A nanobody against the Dictyoglomus IrrE N-terminal-like domain-containing protein

The starting design is a nanobody that sits across several strands and adjoining loops of the IrrE N-terminal-like domain-containing protein from Dictyoglomus. Every structure and binding effect described here is computed, not measured.

Target sequence: MLSNLLEMVEEEGIHLEWWDFKEPISAVYLEMEGVKVIGLRRDINRSKKEFKCALAEELGHYFTGSTYSDRKPENYREEIEISRKEYRAMKWKVSYLIPEEEFLEAVRKGITEVWQLAEYFDLPEELIKFYLKLPKVQESLGG

Starting design: DVQLQASGGGSVQAGGSLRLSCVASQNLFSIFILGWYRQVPGSQRERVALIGEYTIDYAGSVEGRFTISRDNAKNSIYLQMNNLKPEDSAVYYCRAYSGSFYWGQGTQVTVSS

Modelled complex:
């Protein structure tokens, strides 16, 4: 999974850079006049789980056109739009990290609880919970 | 805030060389990406080169002729410009990203035919 993400980064022409981002920022996607960059917190590679999750998150922003913004929303409409962008990026991220065929195989093996799925896919439980709430996934499980 | 001081501009004949310098007010390790941009009057600023810790990127029009580099001990980046052409004449600016974007003052480069 991590190697596939790194191949995708290379295929898309995205540069990887490491920087001492201040908490809570662990990664960013930045595009500078056609130059595509994913910046990663310098210590991110201490955990393969954190590294793959960070790459998938920033690729989610890239593929769904959701741009990073540190500006707080100034009104209710902006707040809704930021939430929709984050949802689309997160949906891409979990759908990539949990392929449907592999999910259905895990379910067929009796791996159905959140903690079991998190161990099986090597992902945080909160990502599993988000994945399971997706409408397509709910329909696959008979709802 | 990041303050940037660019220098090294001047006049040269076509085929000549110049080296631009940009000194940052902060340690370069605290700056994510730096670069050189240029602007001809009446046009938008265009990217010339970018440099990070691992990334180097050039605009197609300068690739093979220009070299960007960094010296972390001097908090500086450089642009070595070789085989200069009249179309390289512009005001050159350095730029940094460190949470926000910061611009330096421009330095004029003039290339005569």
């Amino acid at each position: 999974m991590l190697s596939n993400l790194l191949e995708m980064v290379e295929e898309e022409g995205i540069h990887l850079e490491w920087w001492d981002f201040k908490e809570p920022i662990s990664a960013v996607y930045l595009e500078m006049e056609g130059v595509k960059v994913i910046g990663l917190r310098r210590d991110i590679n201490r955990s393969k789980k954190e590294f793959k999750c960070a790459l998938a998150e920033e690729l989610g922003h890239y593929f769904t056109g959701s741009t990073y913004s540190d500006r707080k929303p100034e009104n209710y409409r902006e707040e809704i739009e930021i939430s929709r962008k984050e949802y689309r990026a997160m949906k891409w991220k979990v759908s990539y990290l949990i392929p449907e065929e592999e999910f259905l195989e895990a379910v067929r093996k009796g791996i159905t609880e959140v903690w079991q799925l998190a161990e099986y896919f090597d992902l945080p439980e909160e990502l599993i919970k988000f994945y399971l709430k997706l409408p397509k996934v709910q329909e696959s499980l008979g709802g | 805030d990041v303050q940037l001081q660019a220098s090294g501009g001047g006049s040269v004949q076509a085929g000549g060389s110049l080296r631009l310098s940009c000194v940052a007010s902060q340690n370069l390790f605290s700056i994510f990406i730096l670069g050189w941009y240029r602007q001809v009057p009446g046009s938008q600023r265009e990217r010339v080169a970018l440099i990070g810790e691992y990334t180097i990127d050039y605009a197609g029009s300068v690739e093979g002729r220009f070299t960007i580099s960094r010296d972390n001990a001097k908090n500086s980046i450089y642009l070595q410009m070789n085989n200069l052409k009249p179309e390289d004449s512009a005001v050159y600016y350095c730029r940094a990203y460190s949470g926000s974007f910061y611009w330096g003052q421009g330095t004029q480069v003039t290339v005569s035919s």

Numbering runs sequentially along each chain. In the binder's CDR1, F32 lies against a largely hydrophobic target patch around W19, F21 and L30. In CDR2, the backbone at positions 53 to 55 hydrogen-bonds to target E17, while L50 rests on target M32 and V35. Framework Y37 and CDR3 R95 hold target E33 through a hydrogen bond and a salt bridge. Each variant is built on, and compared with, the best design so far, called the incumbent.

The first variant changes S to G at position 100 and is predicted to be harmless, with no gain. This CDR3 serine has no lasting target contact to lose, and glycine only grazes target D70. The starting design stays.

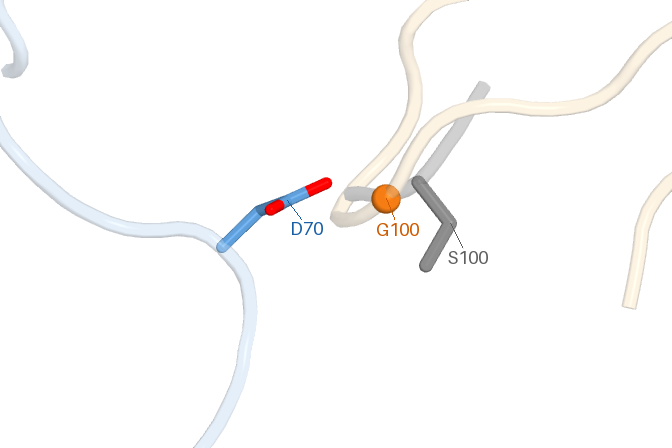
S to G at position 100 near target D70, with the old side chain gray, the new residue orange and the target blue. Only one of the repeated predictions is pictured each time, with dashes for its possible hydrogen bonds; the discussion ignores those that don't recur across predictions.

Changing F to S at position 32 and I to F at position 33 gives a poorer predicted binder, which cannot be placed reliably. Serine gives up the ring covering the target's W19 patch, while phenylalanine adds bulk where isoleucine meets target E17 and M32. Either could be responsible.

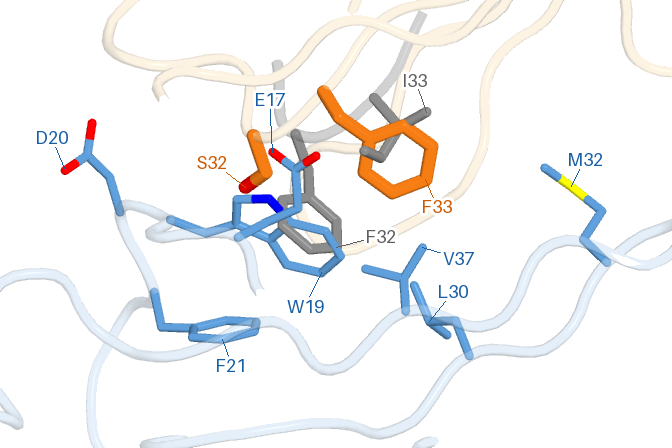
F to S at position 32 and I to F at position 33, with target E17, W19, F21 and M32.

A variant with I to Y at position 33, Y to F at position 97 and G to L at position 99 underperforms in silico. Its pose is uncertain. Larger residues might crowd target M32 at position 33 or target W19 at position 99, but their effects cannot be separated from removing the hydroxyl of binder Y97, which lies on target L30.

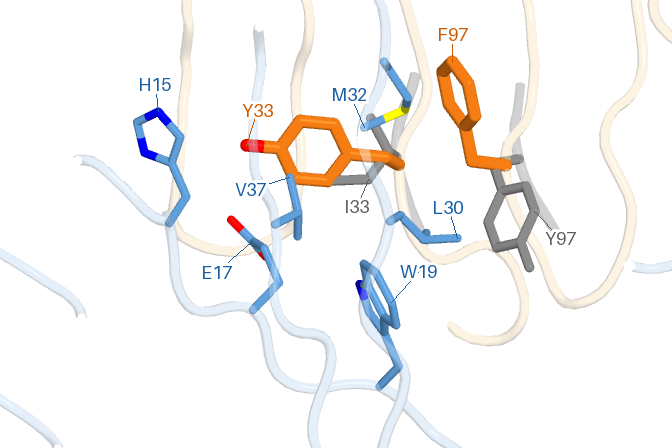
I to Y at position 33 and Y to F at position 97, with target E17, W19, L30 and M32.

Together, F to Y at position 32, L to D at position 50 and I to P at position 56 are predicted to weaken binding. No dependable pose emerges. A charge facing hydrophobic target M32 and V35 is a plausible cost, and proline may distort CDR2, so little can be concluded about the tyrosine.

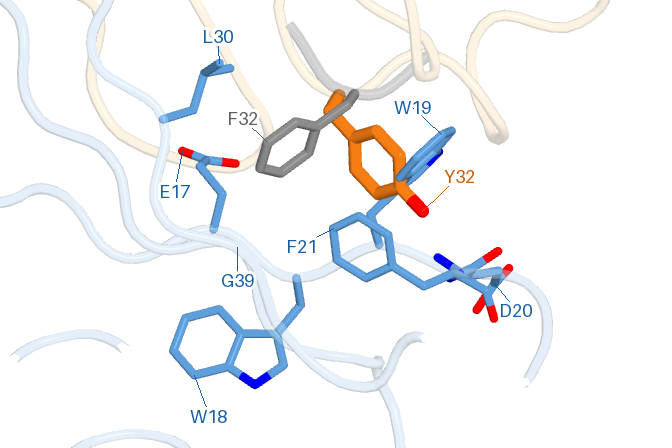
F to Y at position 32, overlaid on the earlier pose, with target W19, D20 and F21.

Pairing L to W at position 50 with G to N at position 99 is expected to reduce affinity. Tryptophan may be too large for leucine's place against target M32 and V35, though the complex is too uncertain to show this and the asparagine may contribute.

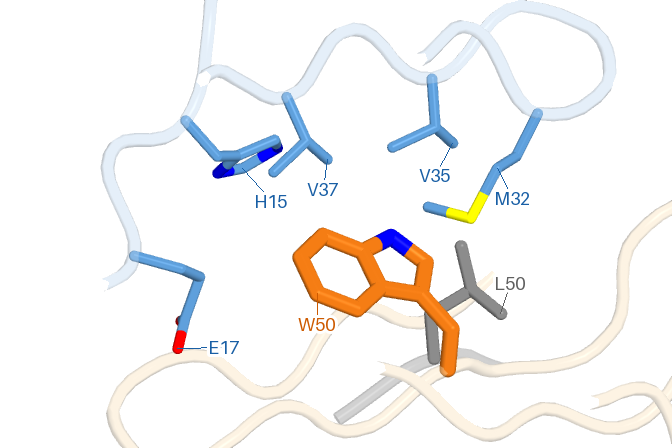
L to W at position 50, with target M32, V35 and V37.

With F to V at position 32, the design outperforms the incumbent in silico. Valine keeps contact with target W19 and L30 but gives up E17, F21, V37 and G39. Elsewhere, the backbone of binder F29 gains hydrogen bonds to target D20 and R42, and binder Y97 reaches target V28. The smaller side chain may let the loops settle differently. This variant becomes the incumbent.

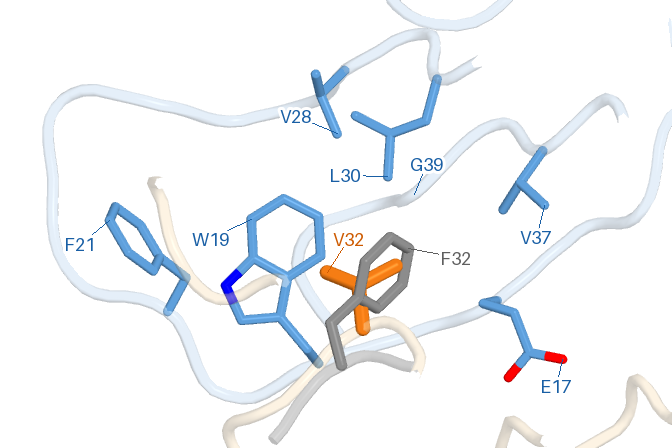
F to V at position 32, with target W19, F21, L30 and V37.

Changing E to T at position 53 and Y to S at position 54 is predicted to weaken binding greatly. Both original residues bond to target E17 through their backbone, and the tyrosine leans on target W18. The replacements may unsettle this stretch, but there is no reliable pose to confirm it.

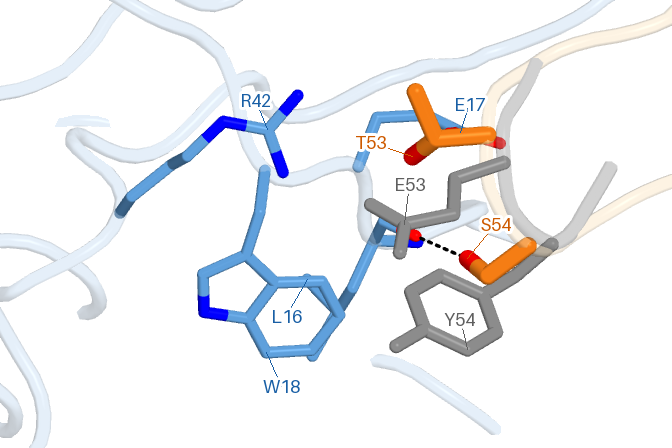
E to T at position 53 and Y to S at position 54, with target E17, W18 and R42.

The single change of Y to L at position 97 is expected to reduce affinity sharply. The tyrosine lies on target V28 and L30. Leucine is also hydrophobic, so the ring's shape or reach probably matters, although the variant's own contacts are unresolved.

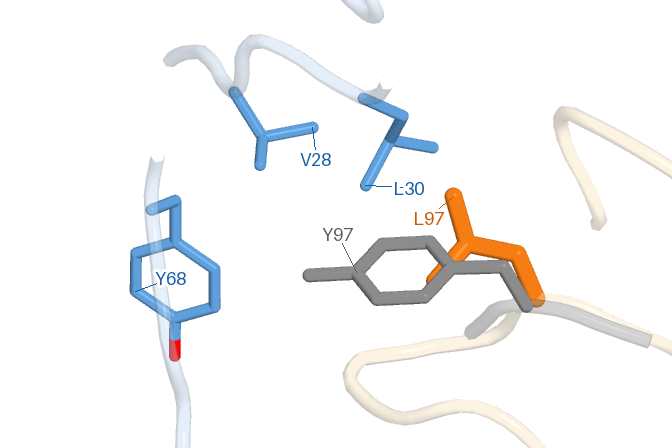
Y to L at position 97, overlaid on the earlier pose, with target V28, L30 and Y68.

On its own, Y to S at position 54 makes a far poorer predicted binder, with no clear placement on the target. Serine cannot reproduce the ring's contact with target W18, which suggests that this incumbent depends on it.

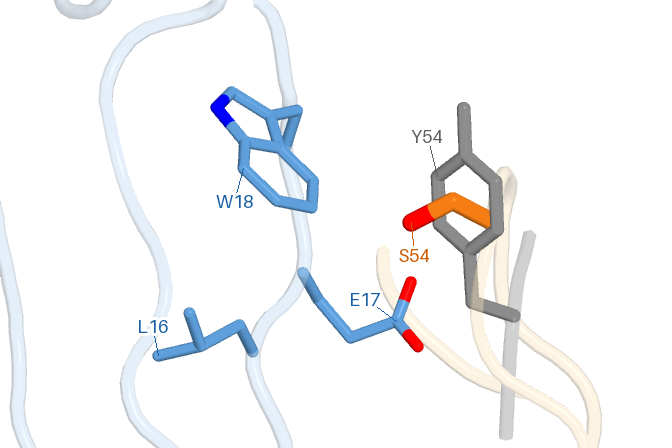
Y to S at position 54, with target L16, E17 and W18.

A change of F to I at position 29 is predicted to be harmful. Phenylalanine rests on target R42, and its backbone bonds to target D20 and R42, whereas isoleucine only brushes target W19 and R42. Binder Y97 also loses target V28. The ring may help position the backbone for those bonds.

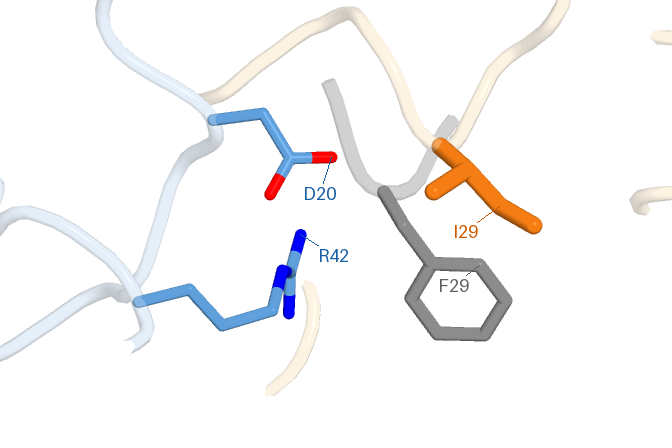
F to I at position 29, with target D20 and R42.

Combining Y to H at position 54 with T to H at position 55 underperforms badly in silico and leaves the pose unsettled. Threonine touches target H15 and bonds to target E17 through both backbone and side chain. A bulkier histidine may not fit there, though replacing the tyrosine on target W18 could also be costly.

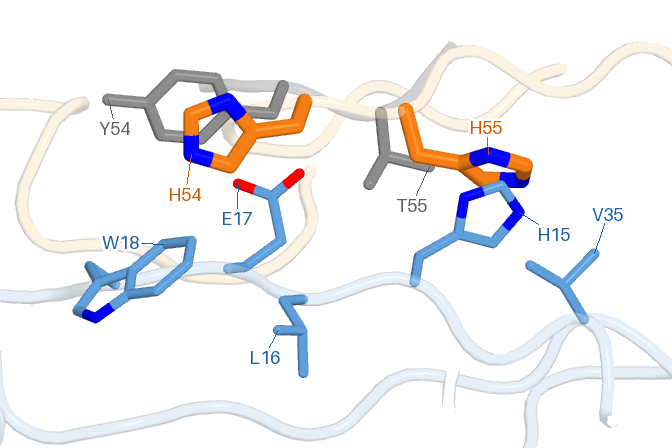
Y to H at position 54 and T to H at position 55, overlaid on the earlier pose, with target H15, E17 and W18.

Changing L to F at position 50 is predicted to be very harmful. No trustworthy complex results, but since phenylalanine is still hydrophobic, the likely problem is fitting a rigid ring against target M32 and V35. That agrees with the earlier tryptophan variant.

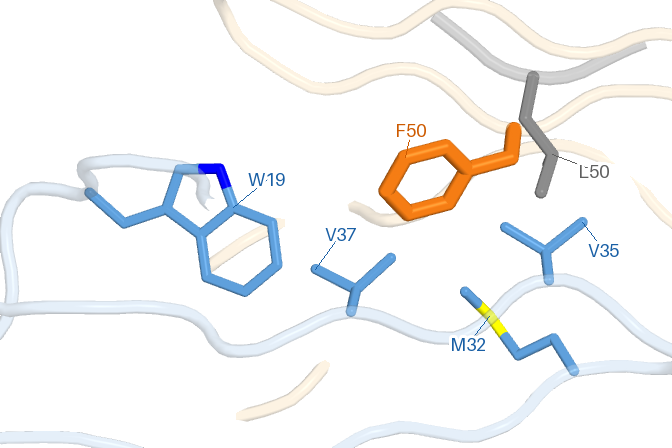
L to F at position 50, with target M32, V35 and V37.

With S to G at position 98 and S to G at position 100, the design is a much poorer predicted binder. In this incumbent, S100 hydrogen-bonds to target D70. That bond disappears, as does the packing of binder T55 against target E17. Position 98 has no persistent contact either way, but extra glycines may leave CDR3 too flexible.

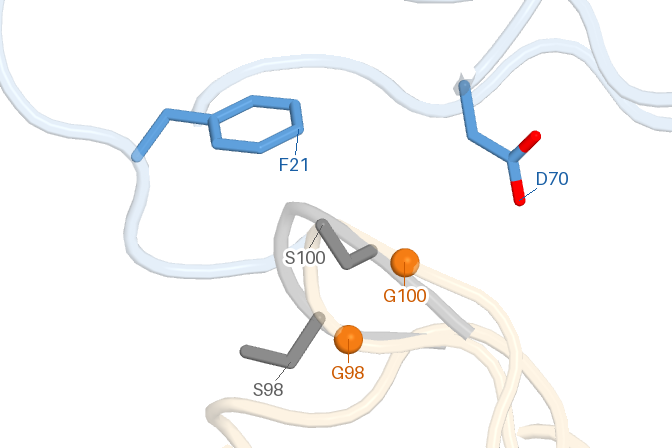
S to G at positions 98 and 100, with target F21 and D70.

Pairing V to Y at position 32 with G to S at position 99 is expected to enhance affinity. Where valine touches target W19 and L30, tyrosine covers W19 and F21, bonds to W19 through its backbone and to the D20 backbone through its hydroxyl. Serine drops glycine's faint contacts with target F21, Y68 and D70. Binder I33 gains target E17 and W19, and binder R47 bonds to the backbone of target E33, while binder F29 loses its two backbone bonds and binder Y97 leaves target V28. A ring with a polar tip seems suited to the edge of this patch, though neither change is isolated. Both are carried forward.

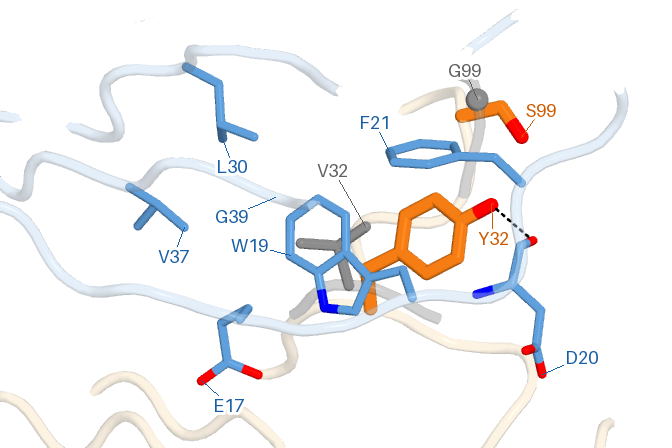
V to Y at position 32 and G to S at position 99, with target W19, D20, F21 and L30.

Changing I to M at position 33 and S to K at position 100 leaves predicted binding about the same. Flexible methionine keeps isoleucine's contacts with target E17, W19 and M32. Lysine replaces a serine that now has no stable partner and, despite its charge, only skims target D70. The incumbent stays.

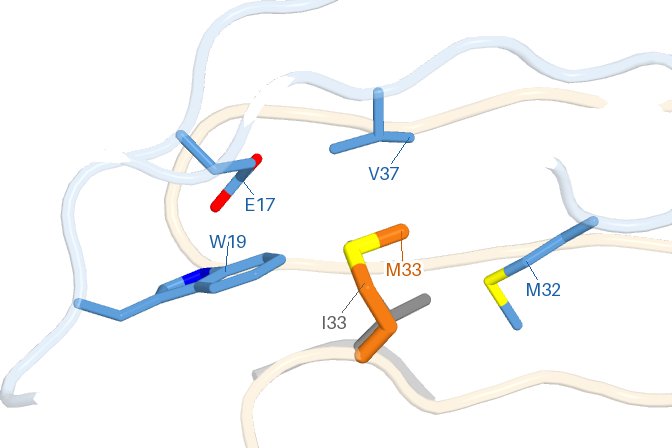
I to M at position 33, with target E17, W19 and M32.

Together, Y to S at position 54, Y to F at position 97 and S to G at position 100 are predicted to strengthen binding. Serine gives up the ring's packing on target E17 and W18, but keeps the backbone bond to E17 and adds a side-chain bond. Phenylalanine retains target W19 and L30 and gains Y68, while glycine lightly touches target Y68 and D70. Binder S99 and F101 also engage target Y68, and binder I33 trades target E17 for V37. Serine at position 54 fares badly alone on an earlier incumbent, so the new CDR3 contacts or binder Y32 may compensate here. No single change can take the credit, and all three enter the incumbent.

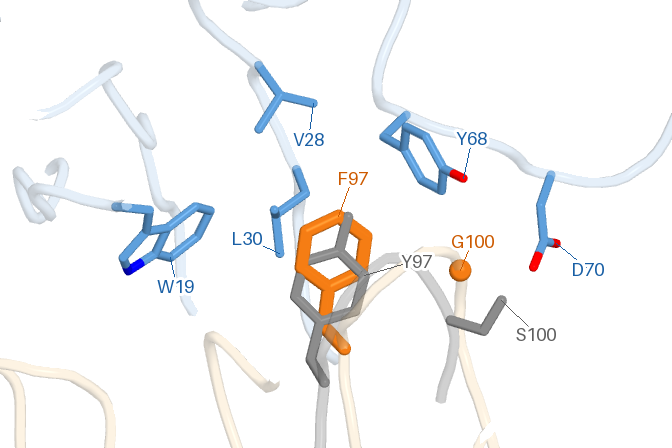
Y to F at position 97 and S to G at position 100, with target W19, L30, Y68 and D70.

A variant with Y to P at position 32, I to F at position 33 and E to I at position 53 underperforms by a wide margin in silico, and its placement is unclear. Proline removes the ring on target W19 and F21 and the bond to D20. Phenylalanine may crowd target M32 and V37, and isoleucine may disturb the backbone bond to target E17.

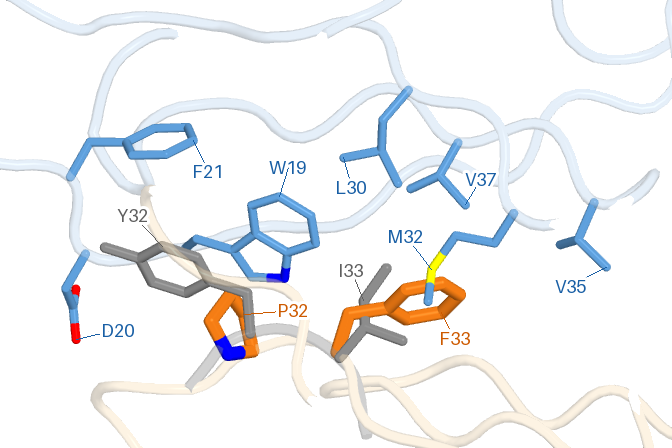
Y to P at position 32 and I to F at position 33, overlaid on the earlier pose, with target W19, D20, F21 and M32.

The best design overall carries Y32, S54, F97, S99 and G100. It is a far better predicted binder than the start, with moderate confidence in the modelled interface.

Final design: DVQLQASGGGSVQAGGSLRLSCVASQNLFSIYILGWYRQVPGSQRERVALIGESTIDYAGSVEGRFTISRDNAKNSIYLQMNNLKPEDSAVYYCRAFSSGFYWGQGTQVTVSS

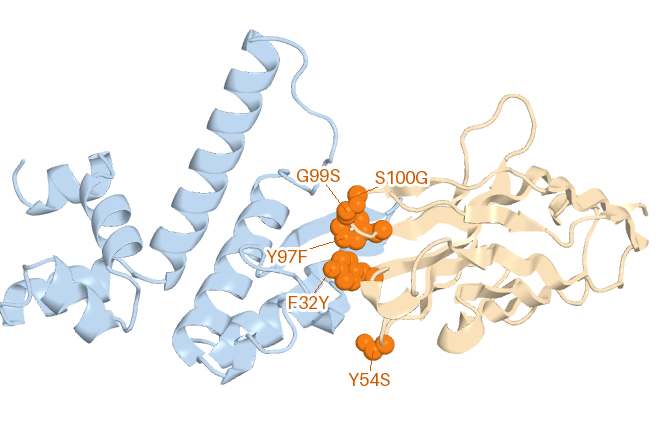
The final complex, with the target pale blue, the binder pale orange and side chains that differ from the start as orange spheres.

The predictions favor a binder that covers the target's hydrophobic surface at W19, F21, L30, M32 and V35 and bonds to the glutamates beside it. Binder positions 53 to 55 hold target E17 through their backbone and the hydroxyls of S54 and T55. Binder Y37, R47 and R95 hold target E33, though no variant tests them. The favored packing residues are tyrosine at position 32, isoleucine or methionine at 33, leucine at 50 and an aromatic ring at 97, with small residues at 99 and 100 where CDR3 approaches target Y68 and D70.

The predictions argue against phenylalanine at position 50, leucine at 97 and isoleucine at 29. Aromatics at 33, tryptophan or aspartate at 50, serine or proline at 32 and a run of glycines in CDR3 also look unfavorable, though each appears only among combined changes. Serine at position 54 is favored only in the company of the other final changes.